Interviewer: What is the target, and where does the binder sit?

Designer: The target is a peptidase C39 domain-containing protein from Spirochaetales, possibly just one domain of it. A 65-residue minibinder lies across its strands and neighboring loops and helices, a site with both hydrophobic and acidic side chains. All structures and binding effects here are computed, not measured.

Interviewer: The target sequence is: MSRIKQVLQHDESDCGPACISIILQYYGKTIPLRKIRAVAGTDKIGTSGFGISKACETFGLDCEGFMAPQKEKISEIIFPAIFHIKTEIEHYVVVYKIKKNKVYISDPAIGLIKEDLKSFLEKWSGVFFFSF

The starting binder is: SRKEKLIEILRRAKKIAKEFGIEGGFYEDIKSYFLALFEALKSKEGAKAKLEELKEIYKEFEELQ

A model of the two together, with the target as the first chain:
């Protein structure tokens, strides 16, 4: 049974806090989004990478940020993890599984989706955050 | 499981880092994370025993690979 839950953002600036909420819930913790936003330092533009790791650690999860030099090795990453993607806007999503060239995503803007691996790699900045 | 063992390994490494005030950063992979911890810990006073502990943790990581 998947422990990954849908957490929808209220607006575009909340994708980071929503991803943090998804990870916290995966580890059995329910923290109000407003408290996560405050600790992460989320503003009108969004959440920095330091804000993501700070918020995770404040609520009891160790967290480290990574910049993958070879995006093709994404399947070696331990899931779930928070991924930074770039399209028309910068955005954060949680990836929780990769199977048969499909990436399984909890996206705060959309909900639970599946995306073709090649398409996802084109959007992925190479940055991810692993909480443990 | 392999995932659970790796998480435990990472938690032990992170505990050492916190004990010596070593700040996190962005790393290329878990191996690079360990290498950065080794370098940071070498410069810390009183870290000799923890350096040896970190070496054993890293060996466990390598054996898991």

Binder K18, in the first helix, forms a salt bridge with target D62. What does K18A do?

Designer: It is predicted to diminish binding sharply. Alanine has no lasting target contact, and binder Y33 loses its hydrogen bond to target E64. The charge pair probably helps anchor the helix. The starting design remains the incumbent, the best so far and the basis for the next mutant.

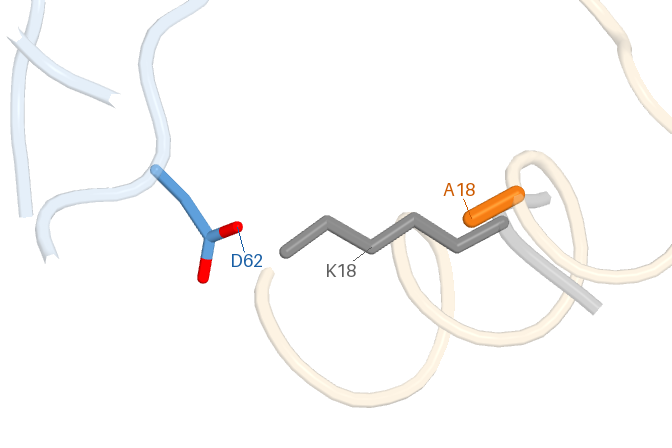
K18A is shown near target D62, with the old side chain gray, the new one orange and target residues blue. In every panel, a dashed line is a polar contact in that particular model; the text follows the consensus of the predictions, so the two can differ.

Interviewer: Binder Y27, in the loop, rests against target F66 and makes backbone hydrogen bonds with G65 and M67. What about Y27I?

Designer: This substitution is expected to reduce affinity greatly. The binder cannot be placed reliably, so its new contacts are unknown. A beta-branched side chain may suit that backbone pairing poorly, and it offers target F66 no ring.

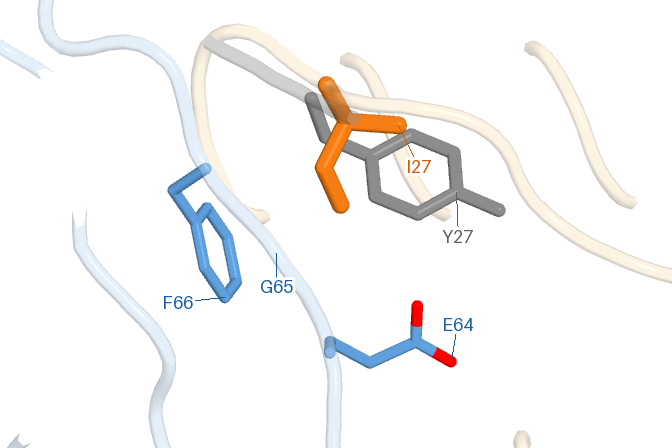
Y27I is shown with target E64, G65 and F66.

Interviewer: Next door, binder F26 touches target G65 and F129. How does F26M fare?

Designer: It is predicted to boost binding and becomes the incumbent. Methionine keeps both contacts and adds target F66 and V127, while the backbone of binder G25 gains a hydrogen bond to target E64. A flexible hydrophobic chain seems to follow this surface better than a rigid ring.

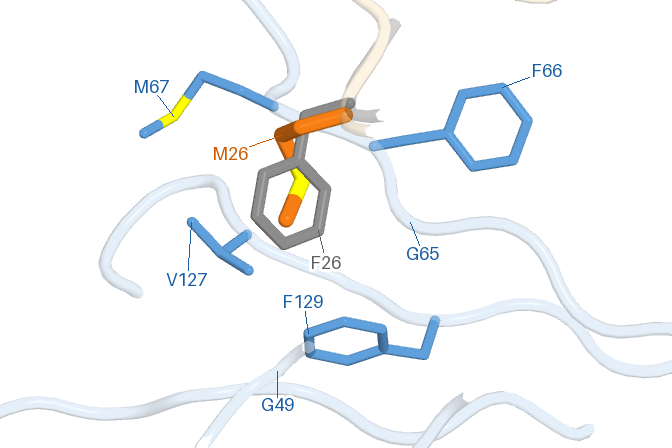
F26M is shown among target G65, F66, V127 and F129.

Interviewer: Binder K14 forms salt bridges with target E57 and E64 and lies against D62 and F132. What happens with K14S?

Designer: The mutant is expected to reduce affinity. Serine hydrogen-bonds to target D62, but both salt bridges go, as do the bonds from binder G25 and Y33 to target E64. This acidic patch probably needs lysine's reach and charge.

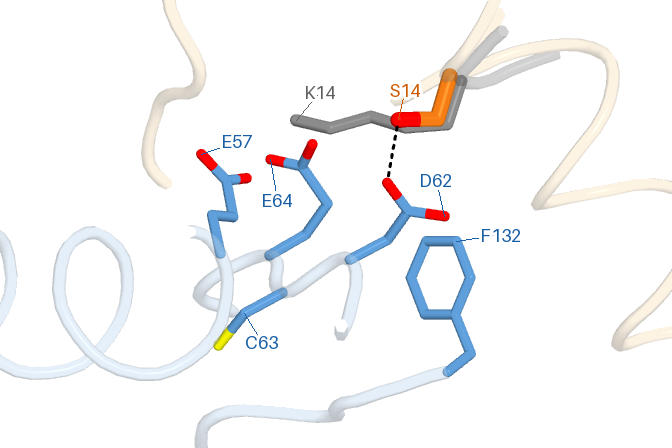
K14S appears beside target E57, D62, E64 and F132.

Interviewer: Binder M26 now contacts target G65, F66, V127 and F129. And M26D?

Designer: Aspartate is predicted to diminish binding severely. No dependable binding arrangement emerges, plausibly because burying a charge against hydrophobic residues is costly.

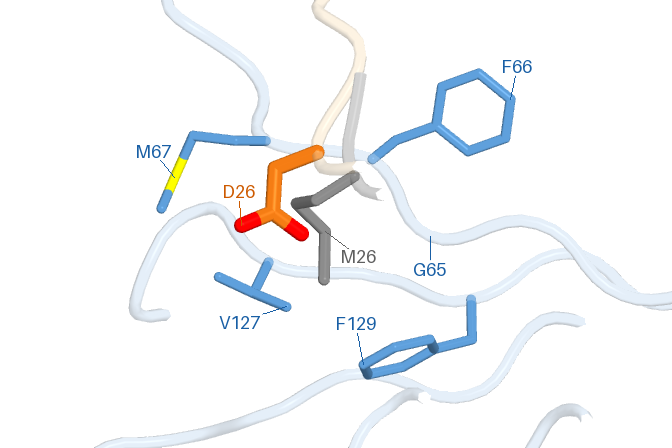
M26D is shown with target G65, F66, V127 and F129.

Interviewer: Back at binder Y27, with its backbone pairing and its ring on target F66, what does Y27R do?

Designer: It is expected to reduce affinity. Arginine retains the backbone bond to target M67 but loses G65 and F66, and binder M26 slips off target F129. Taken with Y27I, this suggests that the ring helps hold the loop in place.

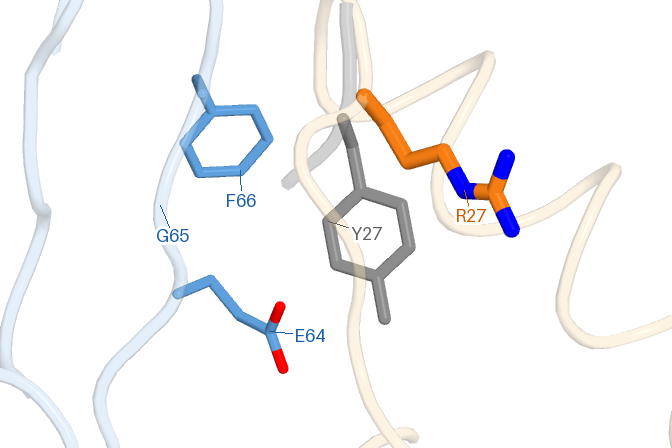
Y27R appears beside target E64, G65 and F66.

Interviewer: What about M26I, where the binder's methionine spans target G65, F66, V127 and F129?

Designer: That is predicted to diminish binding. Isoleucine touches target G65, F66 and M67 but misses V127 and F129, and binder G25 loses its bond to target E64. Hydrophobicity alone appears insufficient without methionine's length and flexibility.

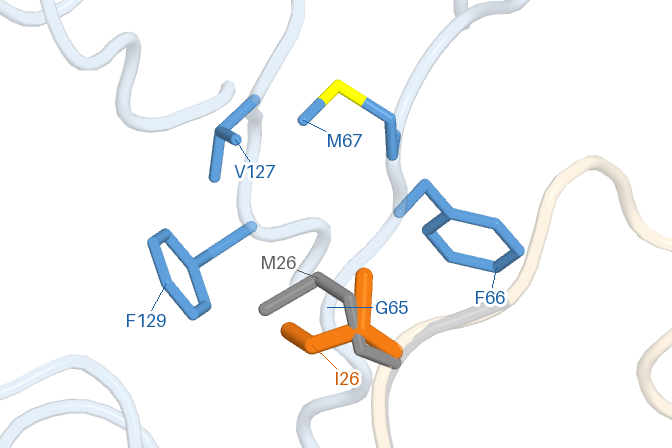
M26I is shown among target G65, F66, M67, V127 and F129.

Interviewer: Binder G24 only grazes target E64. What follows from G24S?

Designer: Serine is expected to enhance affinity, making F26M+G24S the incumbent. It hydrogen-bonds to target E57 and the backbone of C63. A small polar side chain likely gives the loop an attachment that glycine cannot supply.

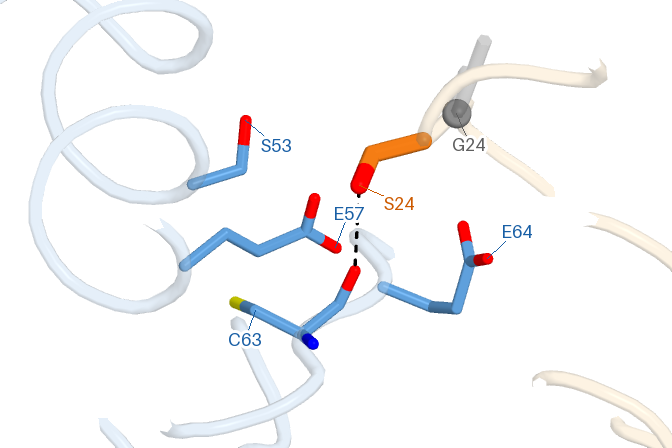
G24S is shown with target S53, E57, C63 and E64.

Interviewer: Binder E8, in the first helix, has no persistent target contact. Does E8S matter?

Designer: Predicted binding is essentially unchanged, so the incumbent stays. Serine makes no lasting contact either, consistent with a position outside the interface.

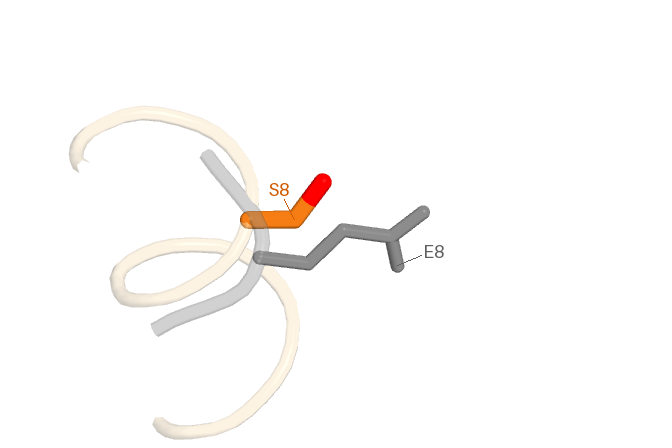
E8S is shown with no target residue close enough to draw.

Interviewer: In the same helix, binder L10 nestles against target F130 and F132. How does L10I compare?

Designer: Expected affinity stays about level, and the substitution is not kept. Isoleucine holds on to target F132, although both it and binder I7 lose F130. A similarly sized hydrophobic residue seems tolerable, but the contacts don't explain why those losses cost so little.

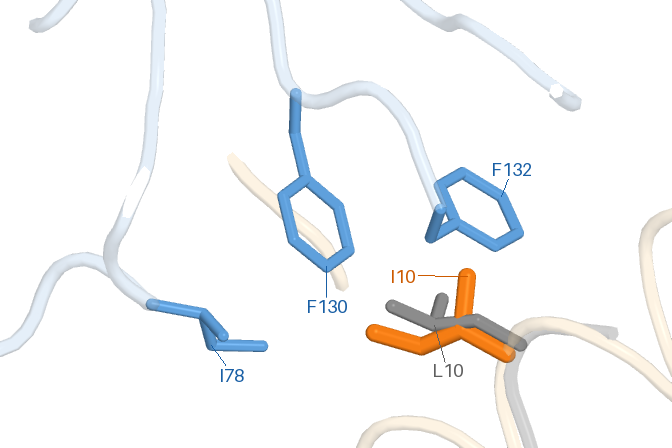
L10I appears beside target I78, F130 and F132.

Interviewer: And L10N, replacing that same leucine on target F130 and F132?

Designer: Asparagine is predicted to diminish binding drastically. The binder's placement becomes uncertain. An amide would probably give up its water partners among these rings without finding replacements.

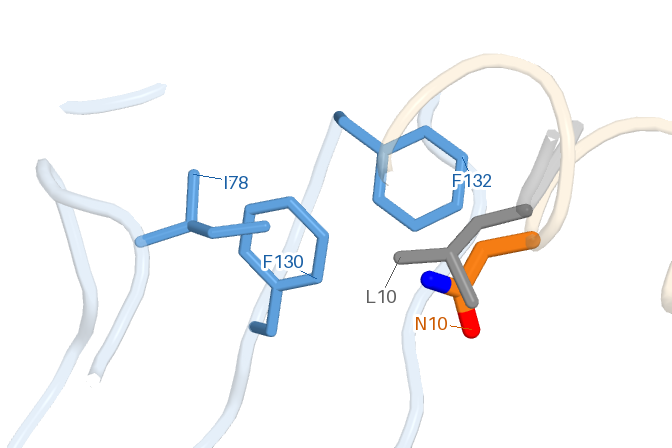
L10N is shown with target I78, F130 and F132.

Interviewer: The backbone of binder G25 hydrogen-bonds to target E64 and G65. What does G25D bring?

Designer: It is expected to reduce affinity. Aspartate merely brushes those residues, and binder S24 trades its bonds to target E57 and C63 for one to E64. The loop may need glycine's conformational freedom, and the acidic surroundings may repel a carboxylate.

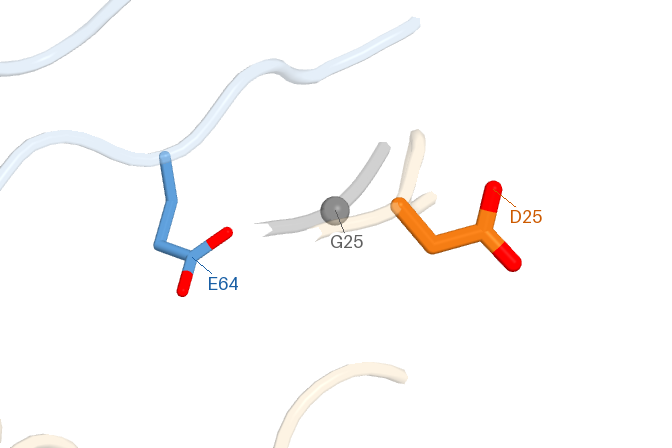
G25D appears next to target E64.

Interviewer: Returning to binder L10 and its contacts with target F130 and F132, what about L10R?

Designer: This mutant is expected to reduce affinity steeply, and the model offers no trustworthy placement. Despite acidic target residues nearby, a long charged chain presumably fits poorly in the hydrophobic spot that leucine fills.

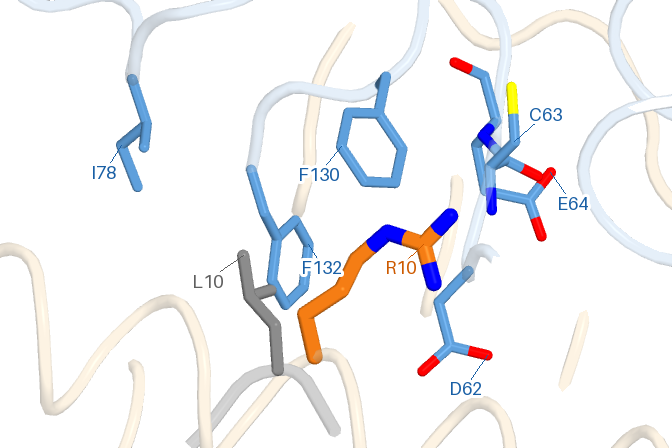
L10R is shown among target D62, E64, I78, F130 and F132.

Interviewer: L10F swaps that leucine for a ring beside target F130 and F132. What is the result?

Designer: It is predicted to diminish binding. Phenylalanine keeps both contacts and adds target F66 and I78, while binder I7 loses F130. L10I tolerates that same loss, so the contacts alone give no explanation. The extra bulk may disturb how the helix sits.

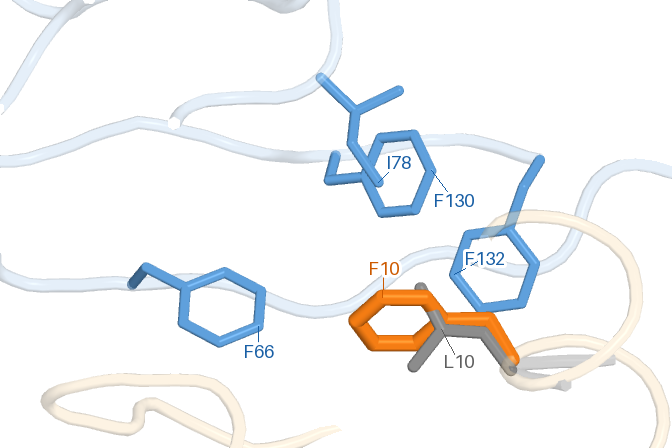
L10F is shown with target F66, I78, F130 and F132.

Interviewer: Binder R11 leans on target F132. How does R11F do?

Designer: The substitution is expected to reduce affinity. The ring only skims target D62 and F132. Arginine's flexible stem probably lies along F132 in a way that phenylalanine cannot.

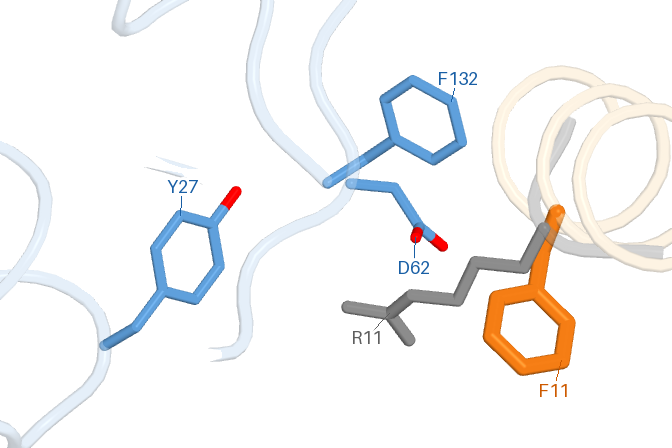
R11F appears near the target's Y27, D62 and F132.

Interviewer: Binder L35, in the second helix, makes no regular contact with the target. And L35E?

Designer: It leaves predicted binding much as it is, and the incumbent stands. Glutamate also stays clear of the target, which likely explains the indifference.

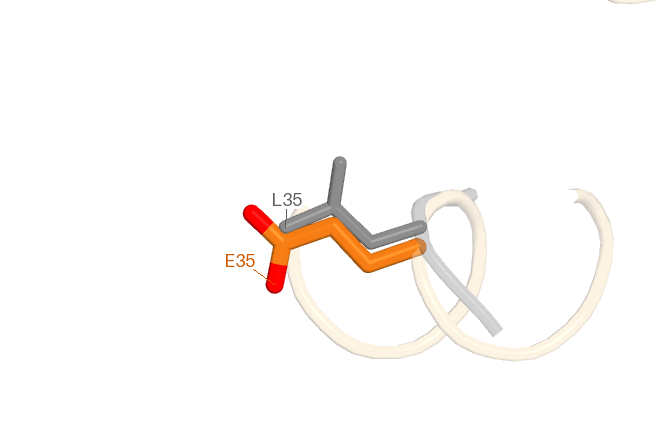
L35E is shown with no target residue in drawing range.

Interviewer: Binder D29, in the loop, lightly touches target F66. What does D29V do?

Designer: Valine is predicted to diminish binding greatly. It meets target P69, while binder M26 loses a contact with target M67 that it has in the incumbent. Those small shifts hardly explain so large an effect. Aspartate may support the loop's shape at the entrance to the second helix.

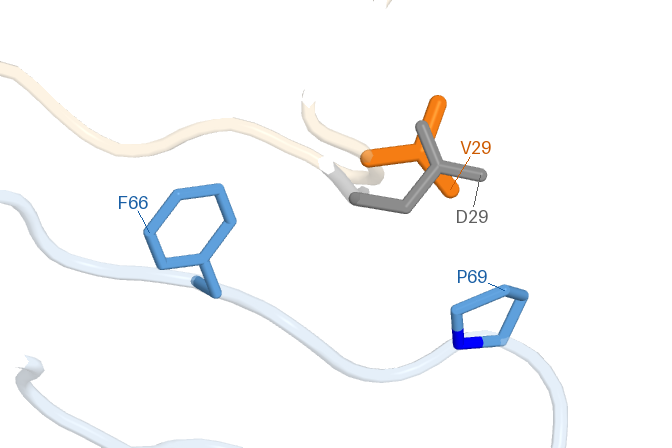
D29V is shown beside target F66 and P69.

Interviewer: In the incumbent, binder M26 covers target G65, F66, M67, V127 and F129. What if M26F restores the original residue?

Designer: The reversal is expected to reduce affinity. Phenylalanine touches target G49, G65 and F129 but gives up F66, M67 and V127. Methionine's apparently closer fit thus holds with binder S24 present too.

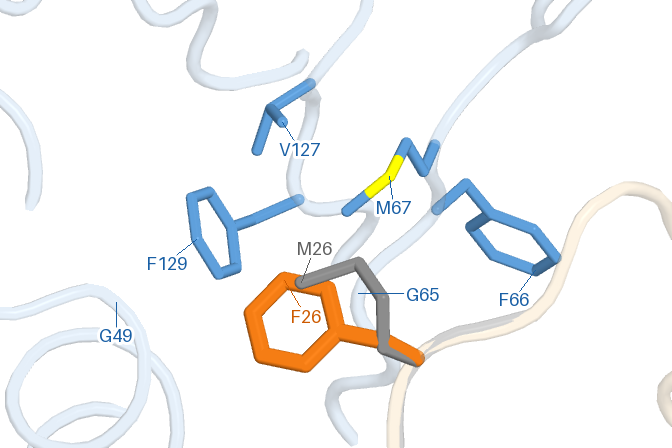
M26F is shown among target G49, G65, F66, M67, V127 and F129.

Interviewer: Which design comes out best overall?

Designer: G24S+F26M, which is predicted to boost binding greatly over the start and has a confidently modelled interface. Its sequence is: SRKEKLIEILRRAKKIAKEFGIESGMYEDIKSYFLALFEALKSKEGAKAKLEELKEIYKEFEELQ

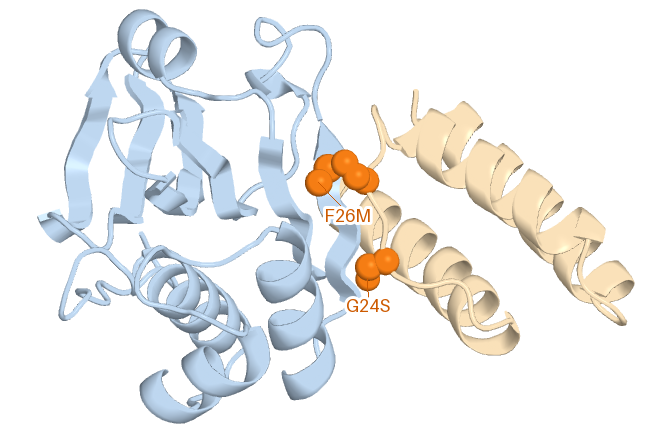
The whole final complex is shown with the target pale blue, the binder pale orange and the side chains from G24S+F26M as orange spheres.

Interviewer: So what does this target want from a binder?

Designer: The predictions favor a loop that pairs its backbone with the target strand at G65 and M67. In that binder loop, they favor serine at 24 for hydrogen bonds, glycine at 25, flexible hydrophobic methionine at 26, tyrosine at 27 against target F66, and aspartate at 29.

On the binder's first helix, they favor a medium aliphatic residue at 10, facing the target's phenylalanines, and arginine at 11. Lysines at binder positions 14 and 18 supply charge partners for target E57, E64 and D62. Binder positions 8 and 35 tolerate the substitutions tried.

The binder changes they disfavor are aspartate at 25 or 26, isoleucine or phenylalanine at 26, loss of the ring at 27, valine at 29, polar, charged or bulky residues at 10, phenylalanine at 11, and shortening either of those lysines. Fit appears to matter more than simply touching more of the target.